# Designing an antibody against a pyrin domain-containing protein

The target is a pyrin domain-containing protein from therian mammals.

Target sequence: MGITPRNILMNILEDLIEEELKKFKFQLEDPPLKDFGPLPRSQLHSAQPVDLAELLIRHYGVNYAVEVTKAVLEIINQRDLVEKLEQAIEKGKNRSN

Starting antibody Fv, numbered sequentially along each chain: VH: EVQLVESGGGLVQPGGSLRLSCAASGFTFRSSFMHWVRQAPGKGLEWVARIFIRSGDTRYADSVKGRFTISADTSKNTAYLQMNSLRAEDTAVYYCSRPRPRGSGQEDVWGQGTLVTVSS VL: DIQMTQSPSSLSASVGDRVTITCRASQDIGDDLAWYQQKPGKAPKLLIYSADTLQSGVPSRFSGSRSGTDFTLTISSLQPEDFATYYCQQEDLYSTTFGQGTKVEIK

Backbone model:
Amino acid sequence: MGITPRNILMNILEDLIEEELKKFKFQLEDPPLKDFGPLPRSQLHSAQPVDLAELLIRHYGVNYAVEVTKAVLEIINQRDLVEKLEQAIEKGKNRSN
Amino acid sequence: EVQLVESGGGLVQPGGSLRLSCAASGFTFRSSFMHWVRQAPGKGLEWVARIFIRSGDTRYADSVKGRFTISADTSKNTAYLQMNSLRAEDTAVYYCSRPRPRGSGQEDVWGQGTLVTVSS
Amino acid sequence: DIQMTQSPSSLSASVGDRVTITCRASQDIGDDLAWYQQKPGKAPKLLIYSADTLQSGVPSRFSGSRSGTDFTLTISSLQPEDFATYYCQQEDLYSTTFGQGTKVEIK
């Protein structure tokens, strides 16, 4: 698989266990960053990690999707995944060149 | 009212320095990306740099890496572009912009532009 | 690096004409493409985001589409106020890239 924003987000979200993924989805209904619109529950409830990555990017755009993801991961105490996401982005930069 | 106002443009000699300012109001500055985009006379748009204010994360176009620095001061709701080692090809109108935060009902916002002329 | 090749560089058309502007990405960028309109002396204005989604307040005569790495902006019936330069714009995690622009002139 190539190193795309979608794949980077998907891989991070796949590391959430079911309970953590439920918390993540719940936070997207009222995101922690001001001026960002929520994702409605109807779009989220059956979404798998690949679906969430697509929803985030289409809803927020690539760069805001990353920042919303980091903020939500921090709120649900997944700081290791925030670091992993940041590292994956930097590795993708080197490989895409 | 959402607003961005650039200032600090002017005439400068090659090799000189200049600092542009982008004063922001009407939105949550800390939760935003801020960009600088330039347009040389009669030419198209060229992205220069971006910052995510909250984290301080920055990215630069290859044409300005090592010479330009984007920064922000949240106490003043202001983003900056420090331009060093200026060249004639840096002559342009410089816009700051805040890309649209989706789902918020807000639009992307651009300033009016400030002209930088690099000429001996 | 992702390059955006926009065509044509300019065109002339009459009021009521259908106008098509294309932008080709050098690699797969998904739907991560926007279209901007810029009138002389003004900052750019967002028309289309996510390849095909119309920004609020933009007339429905504007539309966007994607086929692979080819993106199209269409003005279904050109109006006098559509005289402007149009840019495609791609944003990824590392940089932002604009197309070269298309100047649309009204005959």

All structures and outcomes here are computed rather than measured, so every statement about binding is a prediction from a modeled interface.

## The heavy-chain CDR-H1 and CDR-H2 loops

The first variant is heavy-chain Asp57Thr, in CDR-H2, where the aspartate makes no lasting contact with the target. In this variant, predicted recognition of the target is better. Thr57 hydrogen-bonds to the target's Lys70, and heavy-chain Ser55 gains a hydrogen bond to target Glu67. A neutral hydroxyl probably suits this mixed-charge patch better than an acid that could repel Glu67. This becomes the working design.

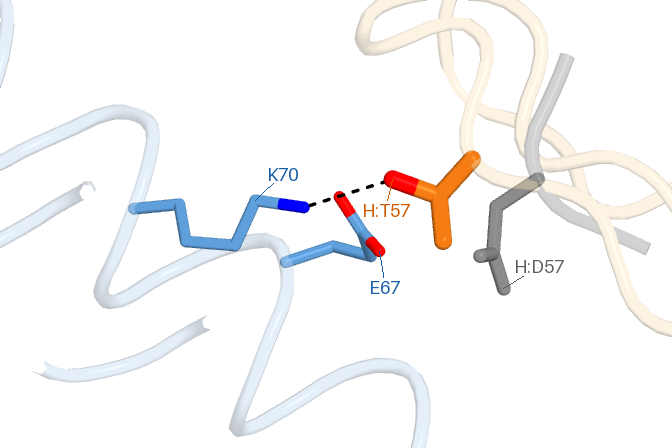
Heavy-chain Asp57Thr near target Glu67 and Lys70, with the old side chain in gray, the new one in orange and target residues in blue. These views use one predicted model apiece and draw its polar contacts as dashes; the discussion ignores those that don't recur across predictions.

Next is heavy-chain Phe33Leu, in CDR-H1. The phenylalanine lies against the target's Asn63, Tyr64 and Glu67, and its backbone hydrogen-bonds to Tyr64. The predicted effect on binding is a change for the worse. Leucine keeps the Tyr64 contacts but loses Asn63 and Glu67, suggesting that it cannot cover the helix as the broad ring does. Phe33 stays.

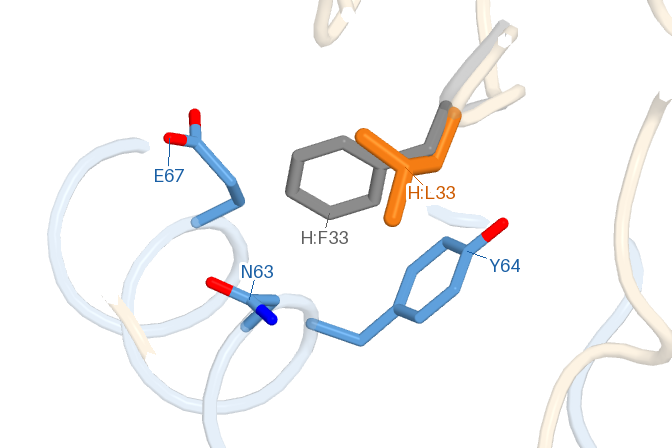
Heavy-chain Phe33Leu with target Asn63, Tyr64 and Glu67.

Heavy-chain Phe52Leu replaces a CDR-H2 ring that touches target Leu33, Tyr64 and Glu67. When it is modeled, the complex is strongly destabilized. Leucine reaches only Glu67, and heavy-chain Arg54 loses a salt bridge to target Glu74. The larger ring seems needed to fill the space between the target's loop and helix, and it is retained.

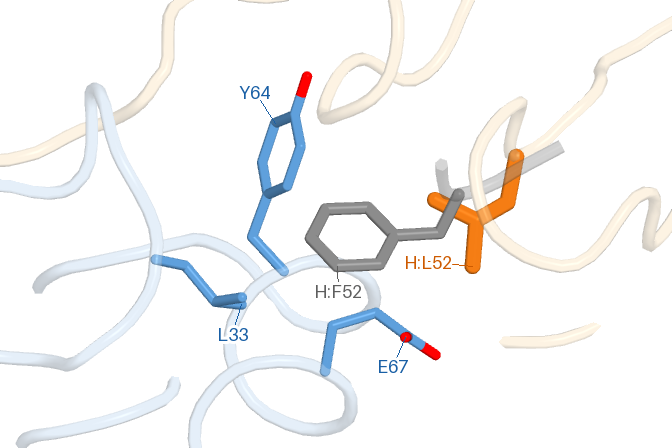
Heavy-chain Phe52Leu with target Leu33, Tyr64 and Glu67.

The next variant combines heavy-chain Ser31Asp, in CDR-H1, with heavy-chain Gln106Pro, in CDR-H3. Ser31 rests against target Leu33, while Gln106 touches and hydrogen-bonds to target Asp35. Placed in the working design, the pair is predicted to favor binding.

Asp31 still touches Leu33 and adds a hydrogen bond to the backbone of target Lys34. Pro106 gives up its hydrogen bond but sits against both Asp35 and the target's Phe36, and heavy-chain Arg54 shifts to the backbone of target Pro32. A closer fit to this loop may explain the gain, though neither replacement can be credited alone. Both are carried forward.

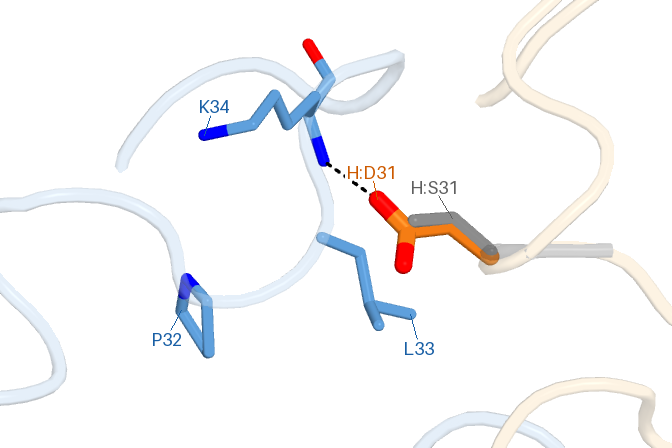
Heavy-chain Ser31Asp with target Pro32, Leu33 and Lys34.

Heavy-chain Arg50Tyr replaces a CDR-H2 arginine that hydrogen-bonds to target Asn63. Predicted recognition is far poorer in this variant. The tyrosine only grazes Asn63, probably because its rigid ring cannot put a donor where arginine's flexible chain does. Arg50 remains.

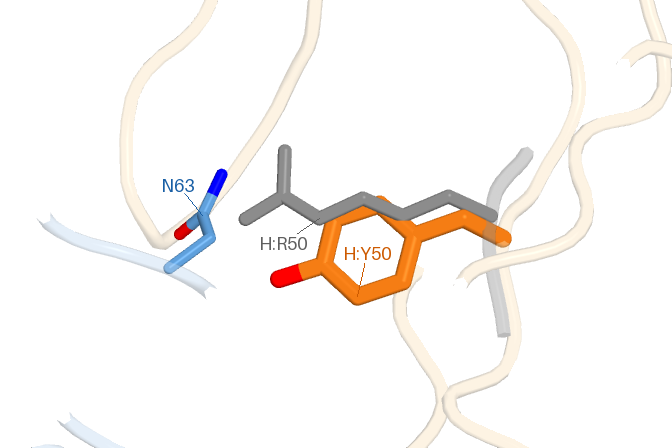
Heavy-chain Arg50Tyr with target Asn63.

## The CDR-H3 and CDR-L3 loops

Heavy-chain Ser104His alters a CDR-H3 serine that hydrogen-bonds to target His59, including backbone to backbone. The modeled verdict is that binding holds about steady. The histidine leans against His59 without those bonds, so added surface contact may offset the lost polar pairing. The working design keeps serine.

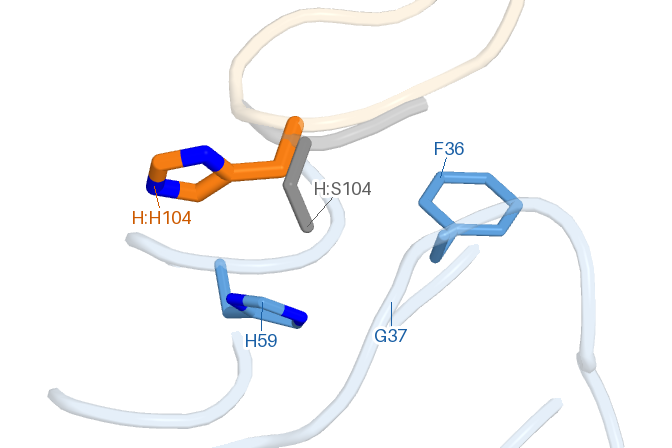
Heavy-chain Ser104His with target Phe36, Gly37 and His59.

Heavy-chain Ser104Met and Gly105Asn then change that His59-bonded serine along with a glycine that brushes target Asp35 and Phe36. When they are modeled together, the complex is destabilized. Met104 leaves His59 for Asp35 and Phe36, Asn105 finds no stable partner, and heavy-chain Ser55 and Thr57 lose their bonds to target Glu67 and Lys70, respectively. Leaving His59 or losing glycine's flexibility could be responsible. Neither replacement is kept.

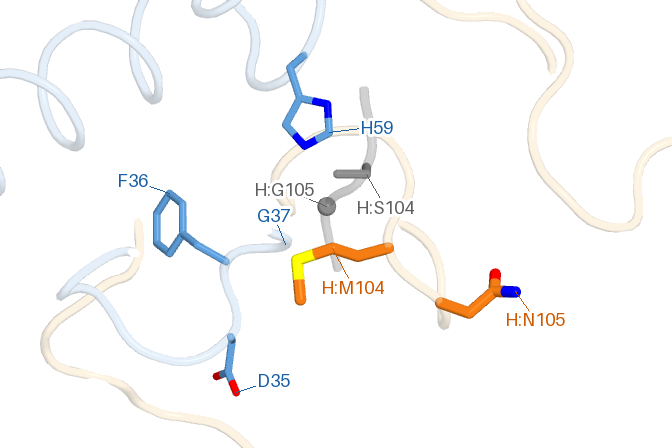
Heavy-chain Ser104Met and Gly105Asn with target Asp35, Phe36, Gly37 and His59.

Light-chain Tyr94Phe removes a hydroxyl in CDR-L3. The tyrosine lies along target Ile89, Gly92 and Lys93 and hydrogen-bonds to the backbones of Ile89 and Lys93. The replacement appears to matter little for predicted binding. Phenylalanine keeps only the Ile89 contact, which suggests that the hydrogen bonds add little net benefit, perhaps because water can satisfy the same groups. Tyr94 stays.

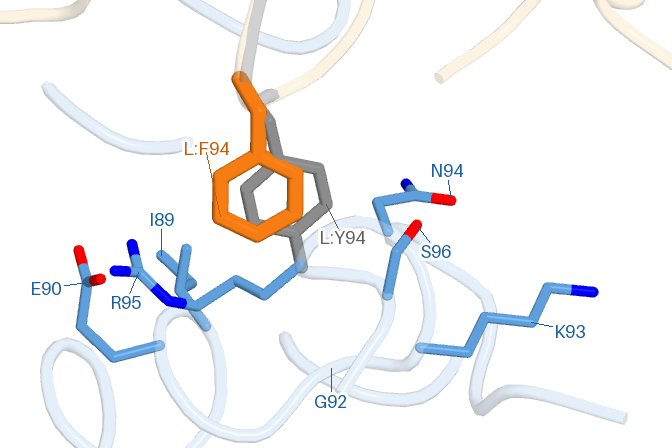
Light-chain Tyr94Phe with the target stretch that includes Ile89, Gly92 and Lys93.

Heavy-chain Gly103Glu adds a side chain in CDR-H3, where glycine only skims target Arg58 and His59. In this variant, the target is predicted to be recognized better. Glu103 makes no persistent contact, so its own contacts do not explain the gain. Next door, however, heavy-chain Arg102 now hydrogen-bonds to the Arg58 backbone and touches His59. The glutamate may steady the loop or offer a favorable charge near Arg58. It joins the working design.

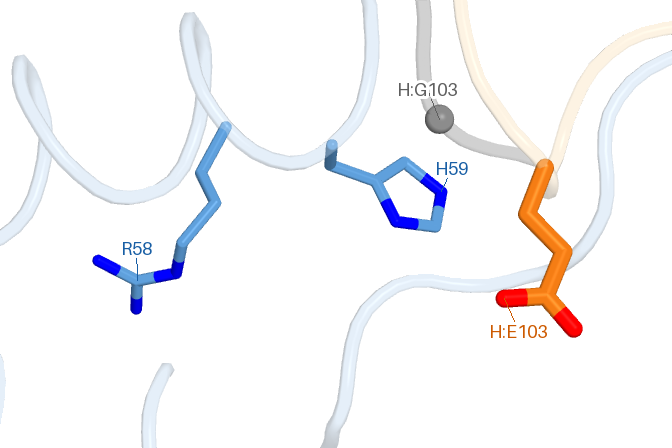
Heavy-chain Gly103Glu with target Arg58 and His59.

## Around the target's central helix

Heavy-chain Phe33Thr puts a small polar residue in place of the ring that spans target Asn63, Tyr64 and Glu67. The computed verdict is weaker binding. Like leucine, threonine holds on only to Tyr64, and heavy-chain Pro101 also loses touch with target Phe36. The backbone hydrogen bond survives both replacements, pointing to the ring as the missing contribution. Phe33 is kept.

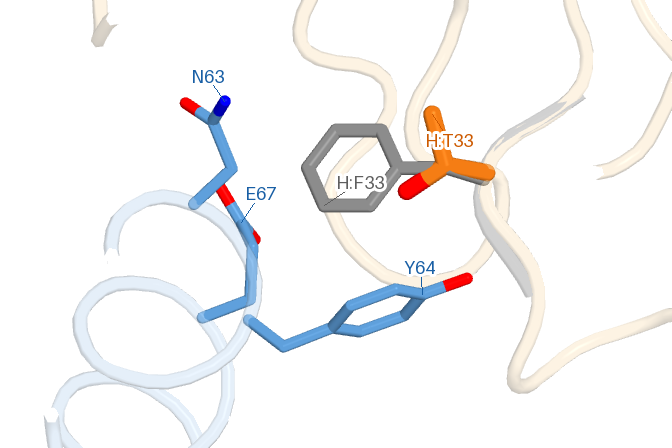
Heavy-chain Phe33Thr with target Asn63, Tyr64 and Glu67.

Heavy-chain Arg54Tyr replaces the CDR-H2 arginine that bonds to the backbone of target Pro32. The modeled complex is essentially unaffected. Tyrosine loses that bond and makes only glancing contact with target Ala71 and Glu74. Since Arg54 has changed partners between variants, it is probably a mobile edge residue that contributes little. It is left in place.

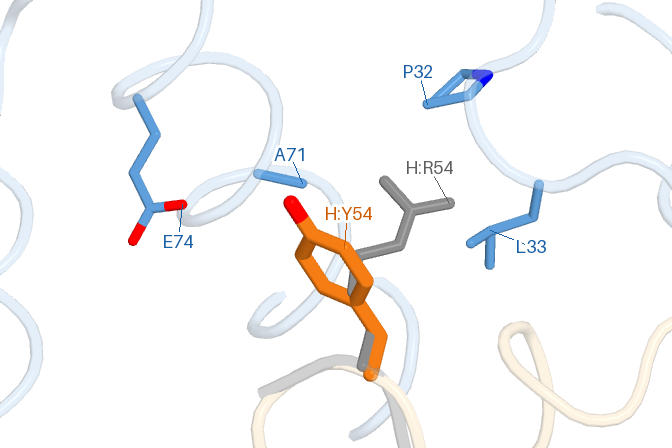
Heavy-chain Arg54Tyr with target Pro32, Leu33, Ala71 and Glu74.

Heavy-chain Arg50Ser is paired with light-chain Asp32Ser, in CDR-L1. The arginine bonds to target Asn63, while the aspartate just brushes target Val62. Together they look strongly unfavorable to predicted binding. Ser50 has no steady contact, and light-chain Ser32 stays marginal at Val62. Losing the Asn63 bond is the likelier cause, given Arg50Tyr, although the light-chain change may contribute. Both are dropped.

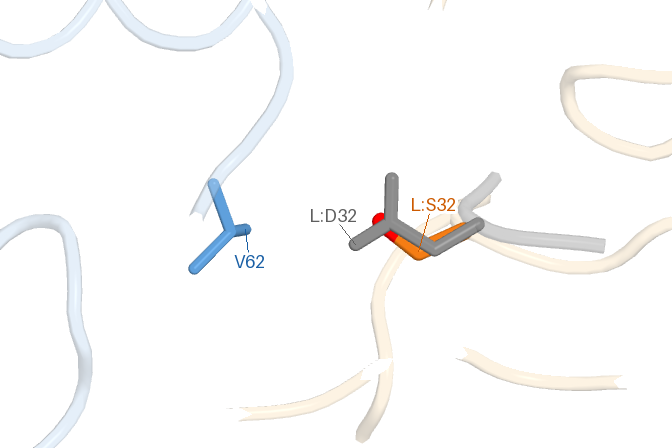
Light-chain Asp32Ser with target Val62.

Heavy-chain Phe33Asp and Ser55Leu change the ring over target Asn63, Tyr64 and Glu67 and the serine bonded to Glu67. Predicted recognition is much poorer. Asp33 retains only the Tyr64 contacts, while Leu55 trades its hydrogen bond for contact with target Glu67, Lys70 and Ala71. Farther off, heavy-chain Arg59 loses its salt bridge to target Glu90. Removing the ring and placing an acid near Glu67 is plausibly costly, but the leucine's share is unknown. The working design is unchanged.

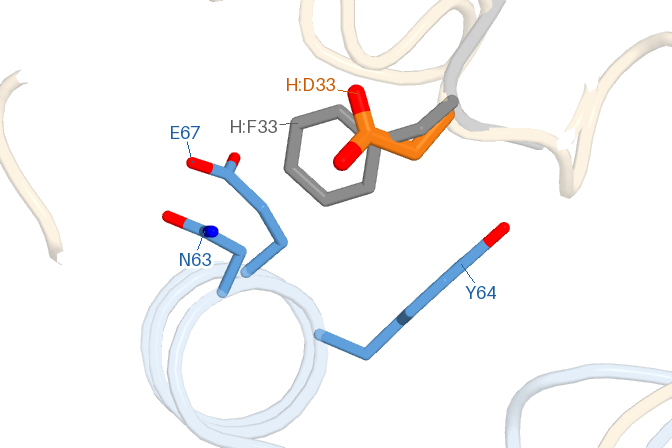
Heavy-chain Phe33Asp with target Asn63, Tyr64 and Glu67.

## The target's His59 and Asp35 regions

Heavy-chain Arg102Lys swaps one basic residue for another. The arginine runs along target Arg58, His59, Tyr60 and Gly61 and bonds to the Arg58 backbone. By the model's verdict, binding is about the same. Lysine covers the same stretch without the hydrogen bond, so a long side chain lying across this surface probably matters more than that bond. Arg102 stays.

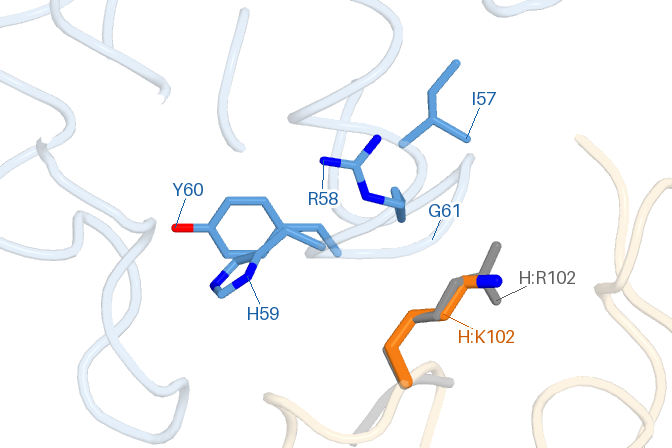
Heavy-chain Arg102Lys with target Ile57, Arg58, His59, Tyr60 and Gly61.

Heavy-chain Asp31His comes with heavy-chain Pro106Arg. Asp31 touches target Leu33 and bonds to the Lys34 backbone, while Pro106 rests against target Asp35 and Phe36. When the pair is modeled, the complex is greatly destabilized. His31 keeps the aspartate's contacts, and Arg106 forms a salt bridge with Asp35 but leaves Phe36. Heavy-chain Thr57 also loses a bond to target Glu67. The salt bridge may be a poor trade for proline's rigidity and fit, or the lost negative charge near Lys34 may matter. Neither replacement is adopted.

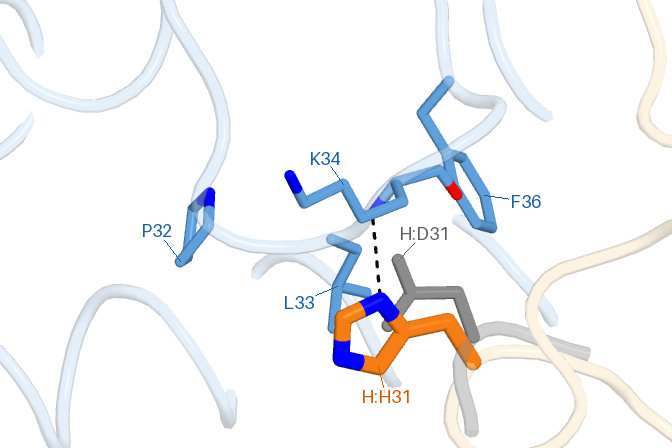
Heavy-chain Asp31His with target Pro32, Leu33, Lys34 and Phe36.

## What this target wants

The best design carries heavy-chain Ser31Asp, Asp57Thr, Gly103Glu and Gln106Pro. It is predicted to bind far better than the starting antibody, with a confidently modeled interface.

Final sequence: VH: EVQLVESGGGLVQPGGSLRLSCAASGFTFRDSFMHWVRQAPGKGLEWVARIFIRSGTTRYADSVKGRFTISADTSKNTAYLQMNSLRAEDTAVYYCSRPRPRESGPEDVWGQGTLVTVSS VL: DIQMTQSPSSLSASVGDRVTITCRASQDIGDDLAWYQQKPGKAPKLLIYSADTLQSGVPSRFSGSRSGTDFTLTISSLQPEDFATYYCQQEDLYSTTFGQGTKVEIK

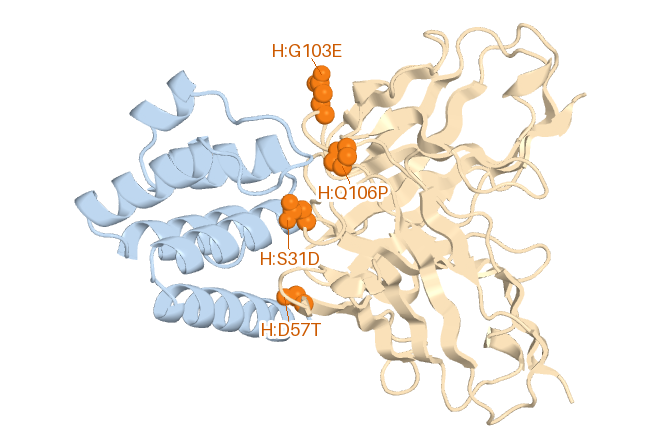
The whole final complex, with the target in pale blue, the binder in pale orange and side chains that differ from the start as orange spheres.

The predictions favor a core built on the target's Asn63, Tyr64 and Glu67, with aromatic rings at heavy-chain 33 and 52 and a long hydrogen-bond donor, arginine, at heavy-chain 50. Small hydroxyl side chains at heavy-chain 55 and 57 suit target Glu67 and Lys70.

Around that core, the models favor heavy-chain Asp31 and Pro106, as a pair, against the target loop from Leu33 to Phe36. Near target Arg58 and His59, they favor glutamate at heavy-chain 103 and accept arginine or lysine at 102. Heavy-chain 54 and light-chain 94 tolerate the aromatic replacements tried, and heavy-chain 104 accepts histidine.

The predictions argue against shrinking either core phenylalanine, replacing Arg50 or putting an acid close to target Glu67. They also disfavor the heavy-chain pairs Met104 with Asn105 and His31 with Arg106, even though the latter forms a new salt bridge.